# Minibinder interface on a gammaproteobacterial phosphatase

A histidine on a β-strand of the target, flanked by isoleucines, marks this site on a phosphatase from Gammaproteobacteria. Helices lie on either side, and an 84-residue minibinder runs its second strand alongside.

Target sequence: MLKVLKNYYQISKMIHTSAQPTVDQFSIIKNSNIETIINLAKTDSPNAIENEAEIASENSMDYIHIPVDFEKPTATELDSFFNIMEQFSNKNVLIHCAYNWRVSCFIYLYRVVKMNISKDIAEKDMLNVWQPNETWQIFINNNIKKRDEK

Starting binder: MLFIAEFEEPAEAAEFVRYLQRRLREFSYVIVHPPYDEGGRRRARVEVYLDEPDPGKAEEVRREMRRFVRRLYREWRRLRRARR

In silico complex, binder last:
Amino acid sequence: MLKVLKNYYQISKMIHTSAQPTVDQFSIIKNSNIETIINLAKTDSPNAIENEAEIASENSMDYIHIPVDFEKPTATELDSFFNIMEQFSNKNVLIHCAYNWRVSCFIYLYRVVKMNISKDIAEKDMLNVWQPNETWQIFINNNIKKRDEK
Amino acid sequence: MLFIAEFEEPAEAAEFVRYLQRRLREFSYVIVHPPYDEGGRRRARVEVYLDEPDPGKAEEVRREMRRFVRRLYREWRRLRRARR
Repeated sequence: MLKVLKNYYQISKMIHTSAQPTVDQFSIIKNSNIETIINLAKTDSPNAIENEAEIASENSMDYIHIPVDFEKPTATELDSFFNIMEQFSNKNVLIHCAYNWRVSCFIYLYRVVKMNISKDIAEKDMLNVWQPNETWQIFINNNIKKRDEK
Repeated sequence: MLFIAEFEEPAEAAEFVRYLQRRLREFSYVIVHPPYDEGGRRRARVEVYLDEPDPGKAEEVRREMRRFVRRLYREWRRLRRARR
């Protein structure tokens, strides 16, 4: 059922990722036992739903919005994502943005930095979604290096 | 910095989030919790996080929250009168 979501990719049993769902697809999401929606798109992103928080709430799901600028992602946004992922680690989550591109990179970093998943395994999953452009490769490299210094 | 608001109806929480998104644009993240029952009424909680806002931004957030709450209170009073 969740495979009908555009650019859907399942990371683990409890971690699902996709592009922006349509309004009508929220019933499918609910019926697939998703408990939490994490939206990384900005409100002006393609296909953004103005009342997404209301739709999620009407389906008894937590809704978290962490707006990430596709052109200028920041470590602060990544830290927010890490905190949210840890807070909801015992829930079935769907993480989306416009195309799953921002999400695939953020989840790569979460898996490598916080979950100690090997870079090779996490990279294969990210590359199934897209090949990160130069901006996102730099962002990834910088946030791996900074955290290794600790 | 975490700002918390609770509403009697889930629709009010959703409207609050839309209000903040239109007026503030600089929050780090928002959490809208699923509605829960308290004393026979549904309750809704919203958490808004800003990363190290300066005092002017923090006061702006509090001001917008107060403005929204005052609007809801006026609307609630109006509906009560209409039902007499």

All structures and effects come from computational prediction, and none is confirmed by experiment. Mutations are always in the binder. Each trial is compared with the reference, the best design up to that point.

## The paired strand and neighboring helix

Trial 1 is His33Phe, replacing a strand histidine that hydrogen-bonds to target Asp62. With the mutation in place, the binder is predicted to hold the target about as before. The phenylalanine only grazes target Ser57, Asp62 and Phe88, so the hydrogen bond seems dispensable. The reference stays.

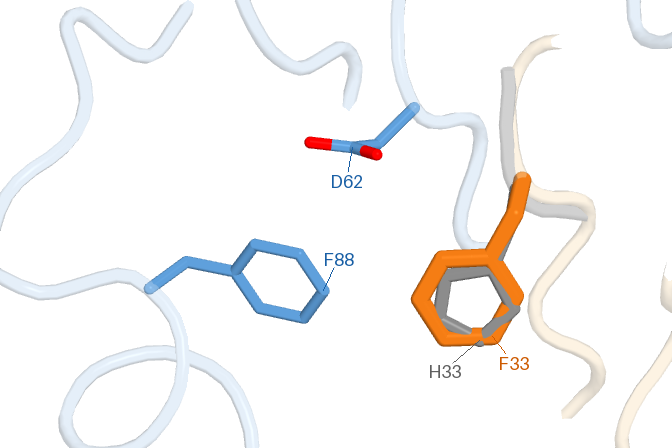
His33Phe near target Asp62 and Phe88, with the old side chain gray, the new one orange and target residues blue. Here and below, any dashes link polar atoms that lie close in one sampled model; the description keeps to bonds found in a majority of the models.

Trial 2 is Phe27Met + Val30Ile + Asp51Glu. Loop residues Phe27 and Asp51 rest against target Pro67 and Thr76, respectively, while Val30 pairs its backbone with target His65. The modelled interaction is preserved, and the reference stays. Ile30 keeps the pairing, which needs only main-chain atoms. Met27 loses steady contact, Glu51 just brushes Thr76, and binder Arg18 loses its salt bridge to target Glu54, all at little net cost.

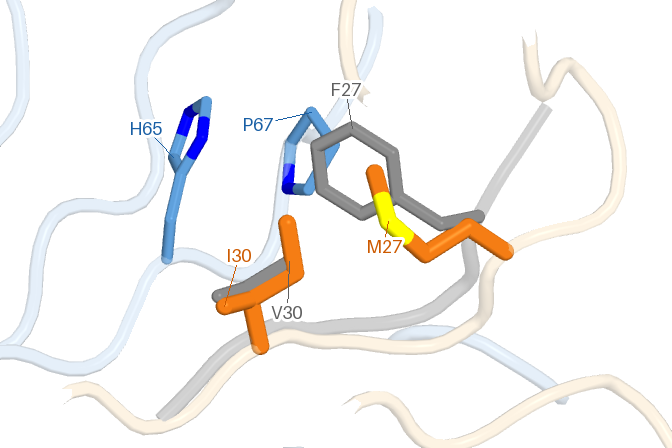
Val30Ile and Phe27Met with target His65 and Pro67.

Trial 3 is Ala14Tyr + Ser28Trp + Val32Trp. Ala14, on the first helix, meets target Glu54, Ser28 skims the target around Pro67, and Val32 lies against and pairs with target Tyr63. Predicted binding strength shrinks sharply, and the variant is dropped. No reliable pose emerges. Large aromatics may crowd a close-fitting interface, though no single mutation can be blamed.

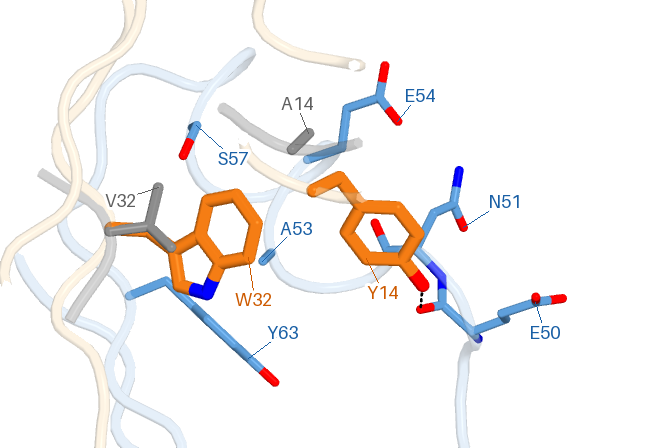
Val32Trp and Ala14Tyr with target Tyr63, Glu54 and their neighbors.

Trial 4 is Arg18Asn. The helix arginine touches target Glu50 and forms the salt bridge with Glu54. The variant is predicted to be about as good a binder as the reference, which stays. Asn18 hardly reaches Glu50, suggesting that the salt bridge contributes little.

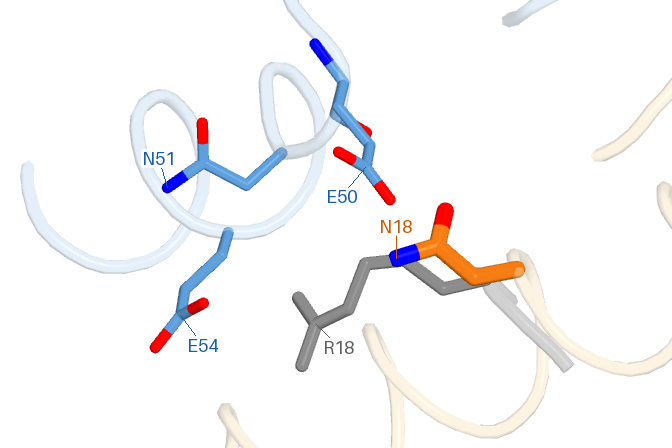
Arg18Asn with target Glu50, Asn51 and Glu54.

## Along the strand from target Asp62

Trial 5 is Pro34Arg, at a strand proline lying against target Ser60, Met61 and Asp62. Here the mutation greatly raises predicted binding, and the variant becomes the reference. Arg34 keeps those contacts and adds a salt bridge and a backbone hydrogen bond to Asp62, plus a hydrogen bond to the backbone of target Glu35. Arginine offers both a positive charge and the backbone NH that proline lacks. These probably outweigh the nearby like charge of target Lys91 and the loss of binder His33's bond to Asp62.

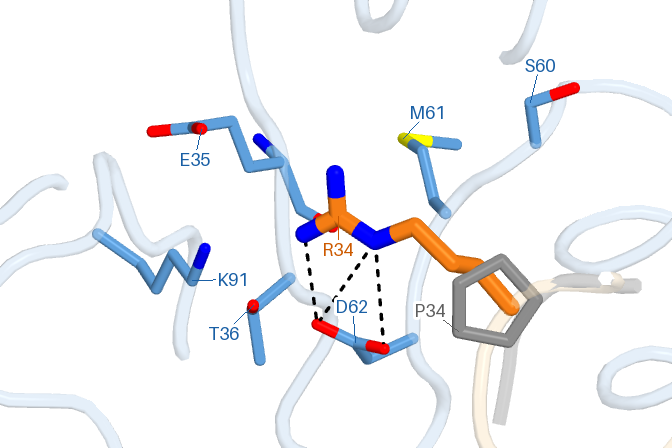
Pro34Arg with target Glu35, Ser60, Met61, Asp62 and Lys91.

Trial 6 is Tyr29Glu + Ile31Val + Pro35Tyr. Tyr29 covers target Ile66, Ser80 and Ile84, Ile31 meets target Ile64, Ile84 and Phe88, and Pro35 touches target Ser57. The prediction is severely impaired binding, so the variant is dropped. It cannot be placed with confidence. Adding charge and removing bulk over a hydrophobic patch is a plausible cause, although Tyr35 may also contribute.

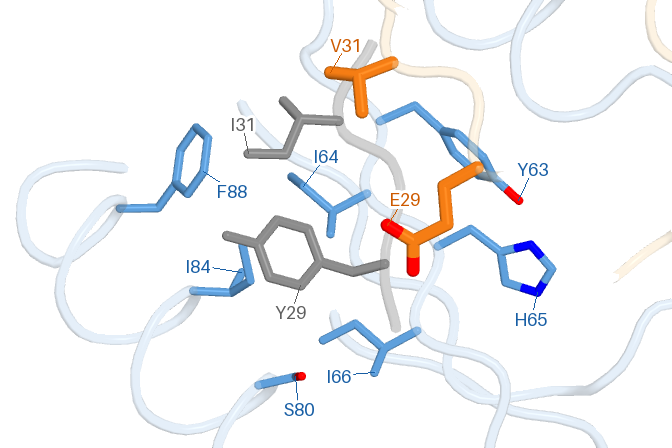
Ile31Val and Tyr29Glu, laid onto the reference pose, with target Ile64, Ile66, Ile84 and Phe88.

Trial 7 repeats His33Phe, now that the histidine only grazes target Asp62 and Gln87. With this change, the binder is expected to hold the target more tightly, and it becomes the reference. The pose shifts. Phe33 lies against target Ser57 and Tyr63 and pairs its backbone with Tyr63, as Val32 does in the starting design.

Binder Val17 gains contact with target Ala53, and binder Glu15 meets target Glu54 despite their like charges. Binder Phe27 leaves Pro67, and binder Tyr29 leaves Ile66 and Ser80. The strand seems to slip by one residue, and the contrast with trial 1 suggests that the benefit depends on Arg34.

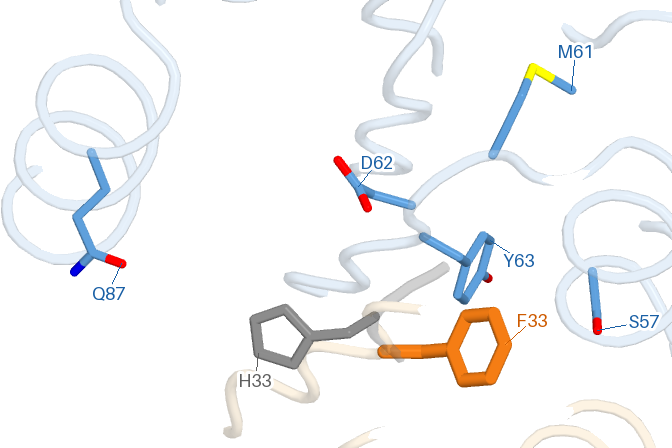
His33Phe with target Ser57, Met61, Asp62, Tyr63 and Gln87.

## The first helix and the strand beside it

Trial 8 is Gln21Glu + Tyr49Glu + Leu50Ile. Gln21 hydrogen-bonds to target Tyr63 and His65, while the other two, on the third strand, have no steady target contact. The modelled interaction is strengthened, and all three mutations enter the reference. Glu21 keeps the same bonds, and positions 49 and 50 stay off the target. Binder Arg34 regains its salt bridge to Asp62, while binder Glu15 and Arg18 stop resting against Glu54. These indirect changes may help, but no mutation can be credited alone.

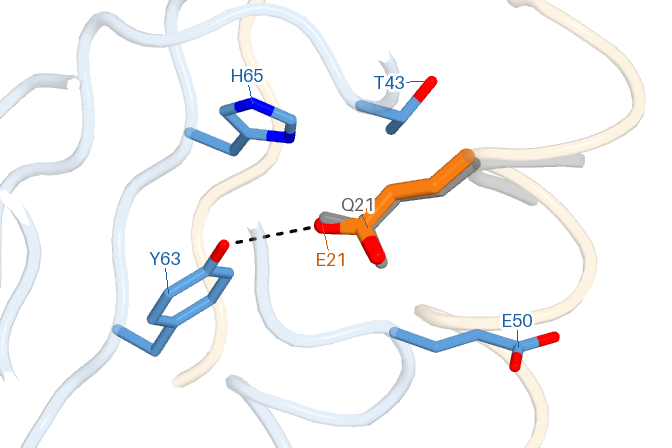
Gln21Glu with target Thr43, Glu50, Tyr63 and His65.

Trial 9 is Tyr19Phe, at a helix position without steady target contact. Predicted binding strength persists, and the reference stays. Phe19 is also clear of the target, so the lost hydroxyl apparently has no interface role.

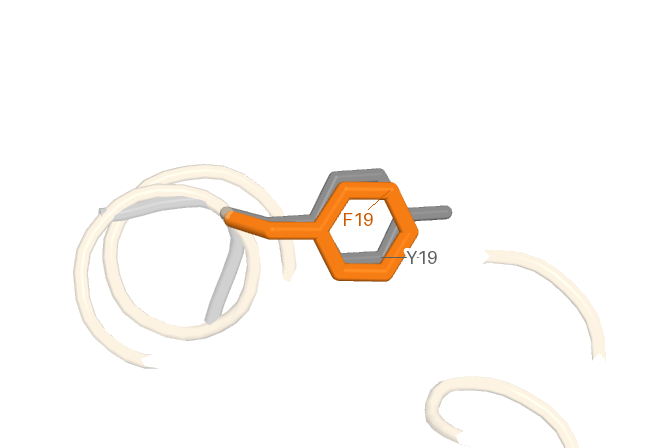
Tyr19Phe, with no target residue close enough to draw.

Trial 10 is Ala14Phe + Phe33Asp + Arg34Val. Ala14 touches target Ala53 and Glu54, Phe33 sits against Ser57 and Tyr63, and Arg34 meets target Phe88 and bridges to Asp62. The variant is predicted to be a far worse binder than the reference and is dropped. Its pose is unresolved. Losing the ring and the positive charge, adding an acid near an acidic surface, and crowding position 14 could each contribute.

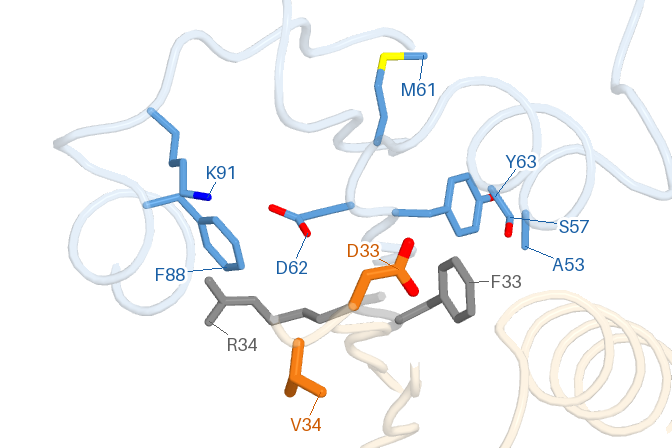
Phe33Asp and Arg34Val, laid onto the reference pose, with target Ser57, Asp62, Tyr63 and Phe88.

Trial 11 is Glu21Met, removing the side chain that hydrogen-bonds to target Tyr63 and His65. Here predicted binding holds steady, and Glu21 is retained. Met21 nestles against target Thr43 and His65, binder Arg18 settles back onto Glu54, and binder Asp51 loses a hydrogen bond to target Ser80. Nonpolar contact seems able to replace the polar bonds at position 21.

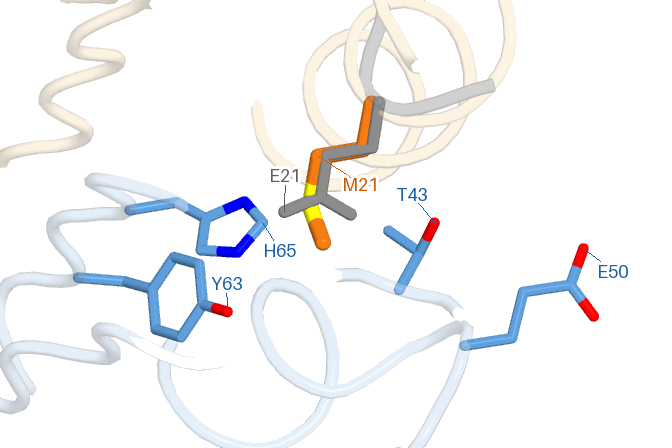
Glu21Met with target Thr43, Glu50, Tyr63 and His65.

Trial 12 is Ala14Arg + Arg34Phe + Leu79Arg. Ala14 touches target Ala53 and Glu54, Arg34 bridges to target Asp62, and Leu79, on the second helix, has no steady target contact. The model gives heavily impaired binding, and the variant is dropped. Arg14 adds a hydrogen bond to target Ser57, and Arg79 stays off the target. Phe34 still meets Asp62 and Phe88 but cannot form a salt bridge, and binder Glu21 loses its bond to Tyr63. The missing charge at 34 is a likely cause, though it is not isolated.

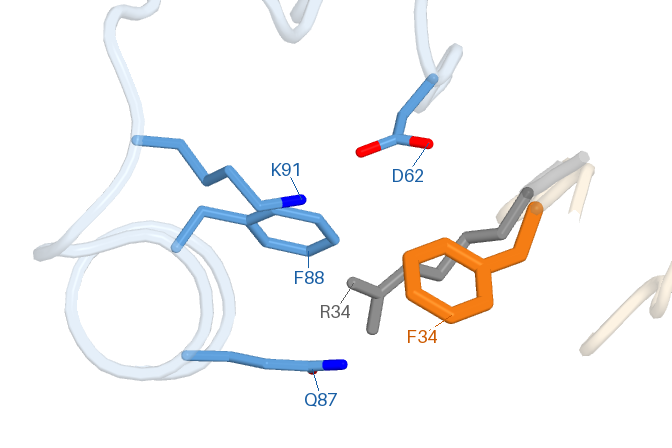
Arg34Phe with target Asp62, Gln87, Phe88 and Lys91.

## The loops and interface margins

Trial 13 is Ser28Thr + Asp51Phe + Tyr73Lys. Ser28 hydrogen-bonds to target Glu77, Asp51 touches target Thr76 and bonds to Ser80, and Tyr73 has no steady target contact. With these mutations, the binder is predicted to bind more tightly, and it becomes the reference. Thr28 only skims Thr76 and Glu77, Phe51 rests on Thr76, and Lys73 stays off the target. Binder Phe33 gains contact with Ala53 as binder Ala14 loses it, and binder Pro35 reaches Ser57. Better seating may offset the lost hydrogen bonds, but the responsible mutation is unknown.

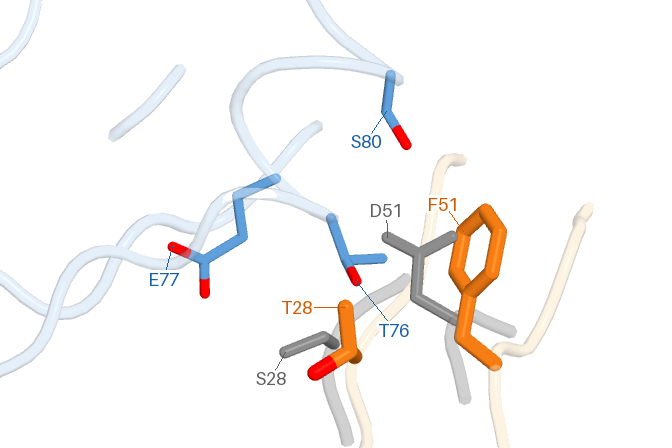
Asp51Phe and Ser28Thr with target Thr76, Glu77 and Ser80.

Trial 14 is Arg42Asp, at a third-strand residue that brushes target Ser57 and Ser60. The modelled interaction is preserved, and the reference stays. Asp42 has no steady contact, so the position is probably too peripheral for its charge to matter.

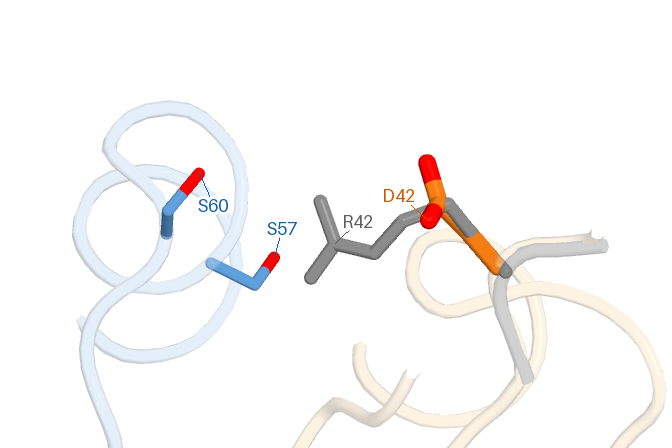
Arg42Asp with target Ser57 and Ser60.

Trial 15 is Ala14Thr + Tyr29Phe + Arg42Leu. Ala14 touches target Glu54, Tyr29 lies against target His65 and Pro67 and hydrogen-bonds to the histidine, and Arg42 brushes the same serines. Predicted binding strength persists, and the reference stays. Thr14 meets Ala53 and Glu54, Phe29 keeps only Pro67, and Leu42 is clear of the target. The Arg18 salt bridge and the contacts gained in trial 13 disappear, so these finer details seem exchangeable.

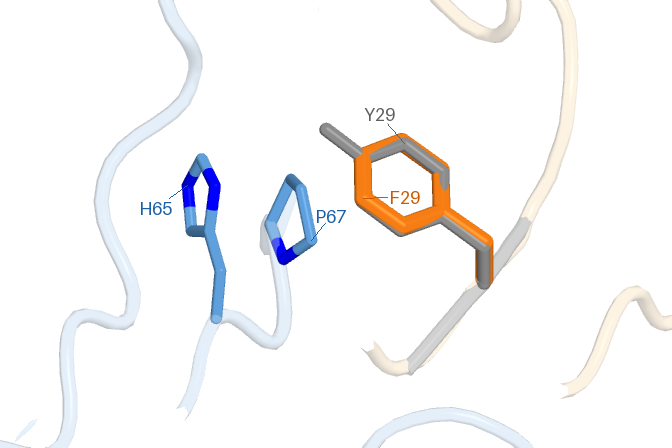
Tyr29Phe with target His65 and Pro67.

Trial 16 is Phe51His, at the loop residue resting on target Thr76. The variant is predicted to bind as well as the reference, which keeps Phe51. His51 makes the same contact, suggesting that either ring suits this spot.

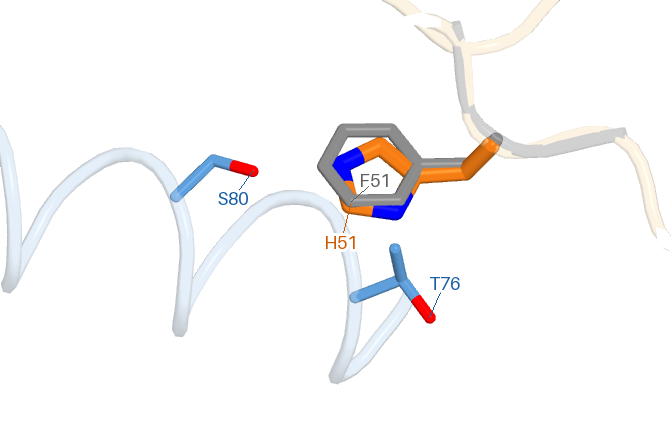
Phe51His with target Thr76 and Ser80.

## The whole interface

The best design comes from trial 13 and carries Gln21Glu + Ser28Thr + His33Phe + Pro34Arg + Tyr49Glu + Leu50Ile + Asp51Phe + Tyr73Lys. It is predicted to bind far better than the starting design, with a confidently modelled interface.

Final binder: MLFIAEFEEPAEAAEFVRYLERRLREFTYVIVFRPYDEGGRRRARVEVEIFEPDPGKAEEVRREMRRFVRRLKREWRRLRRARR

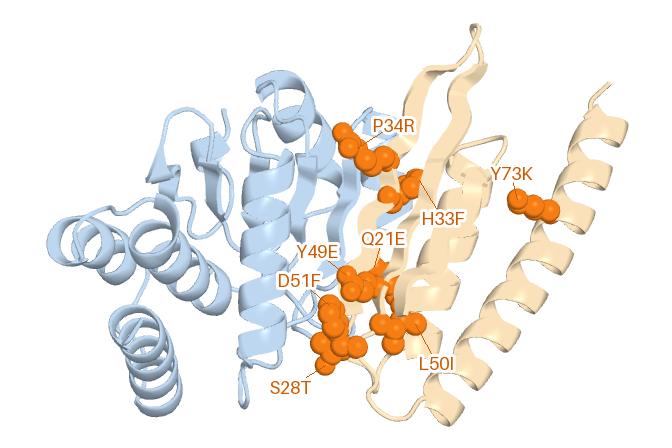
The final complex, with the target pale blue, the binder pale orange and side chains that differ from the start as orange spheres.

The predictions favor a binder strand paired with target Tyr63 and His65, here through the backbones of Phe33 and Ile31. The clearest side-chain preferences are arginine at 34, facing target Asp62, and, alongside it, phenylalanine at 33 against target Ala53, Ser57 and Tyr63. Binder Val30 and Val32 provide nonpolar cover for target Ile64, Ile66 and Ile84.

Elsewhere the predictions allow latitude: glutamate or methionine at 21, a ring at 29 and 51, a small residue at 14, and varied side chains at 18 and 42. They disfavor combinations that remove Arg34, put acids at 29 or 33, or add bulk at 14, 28 and 32, although each of those warnings rests on mutations tried together.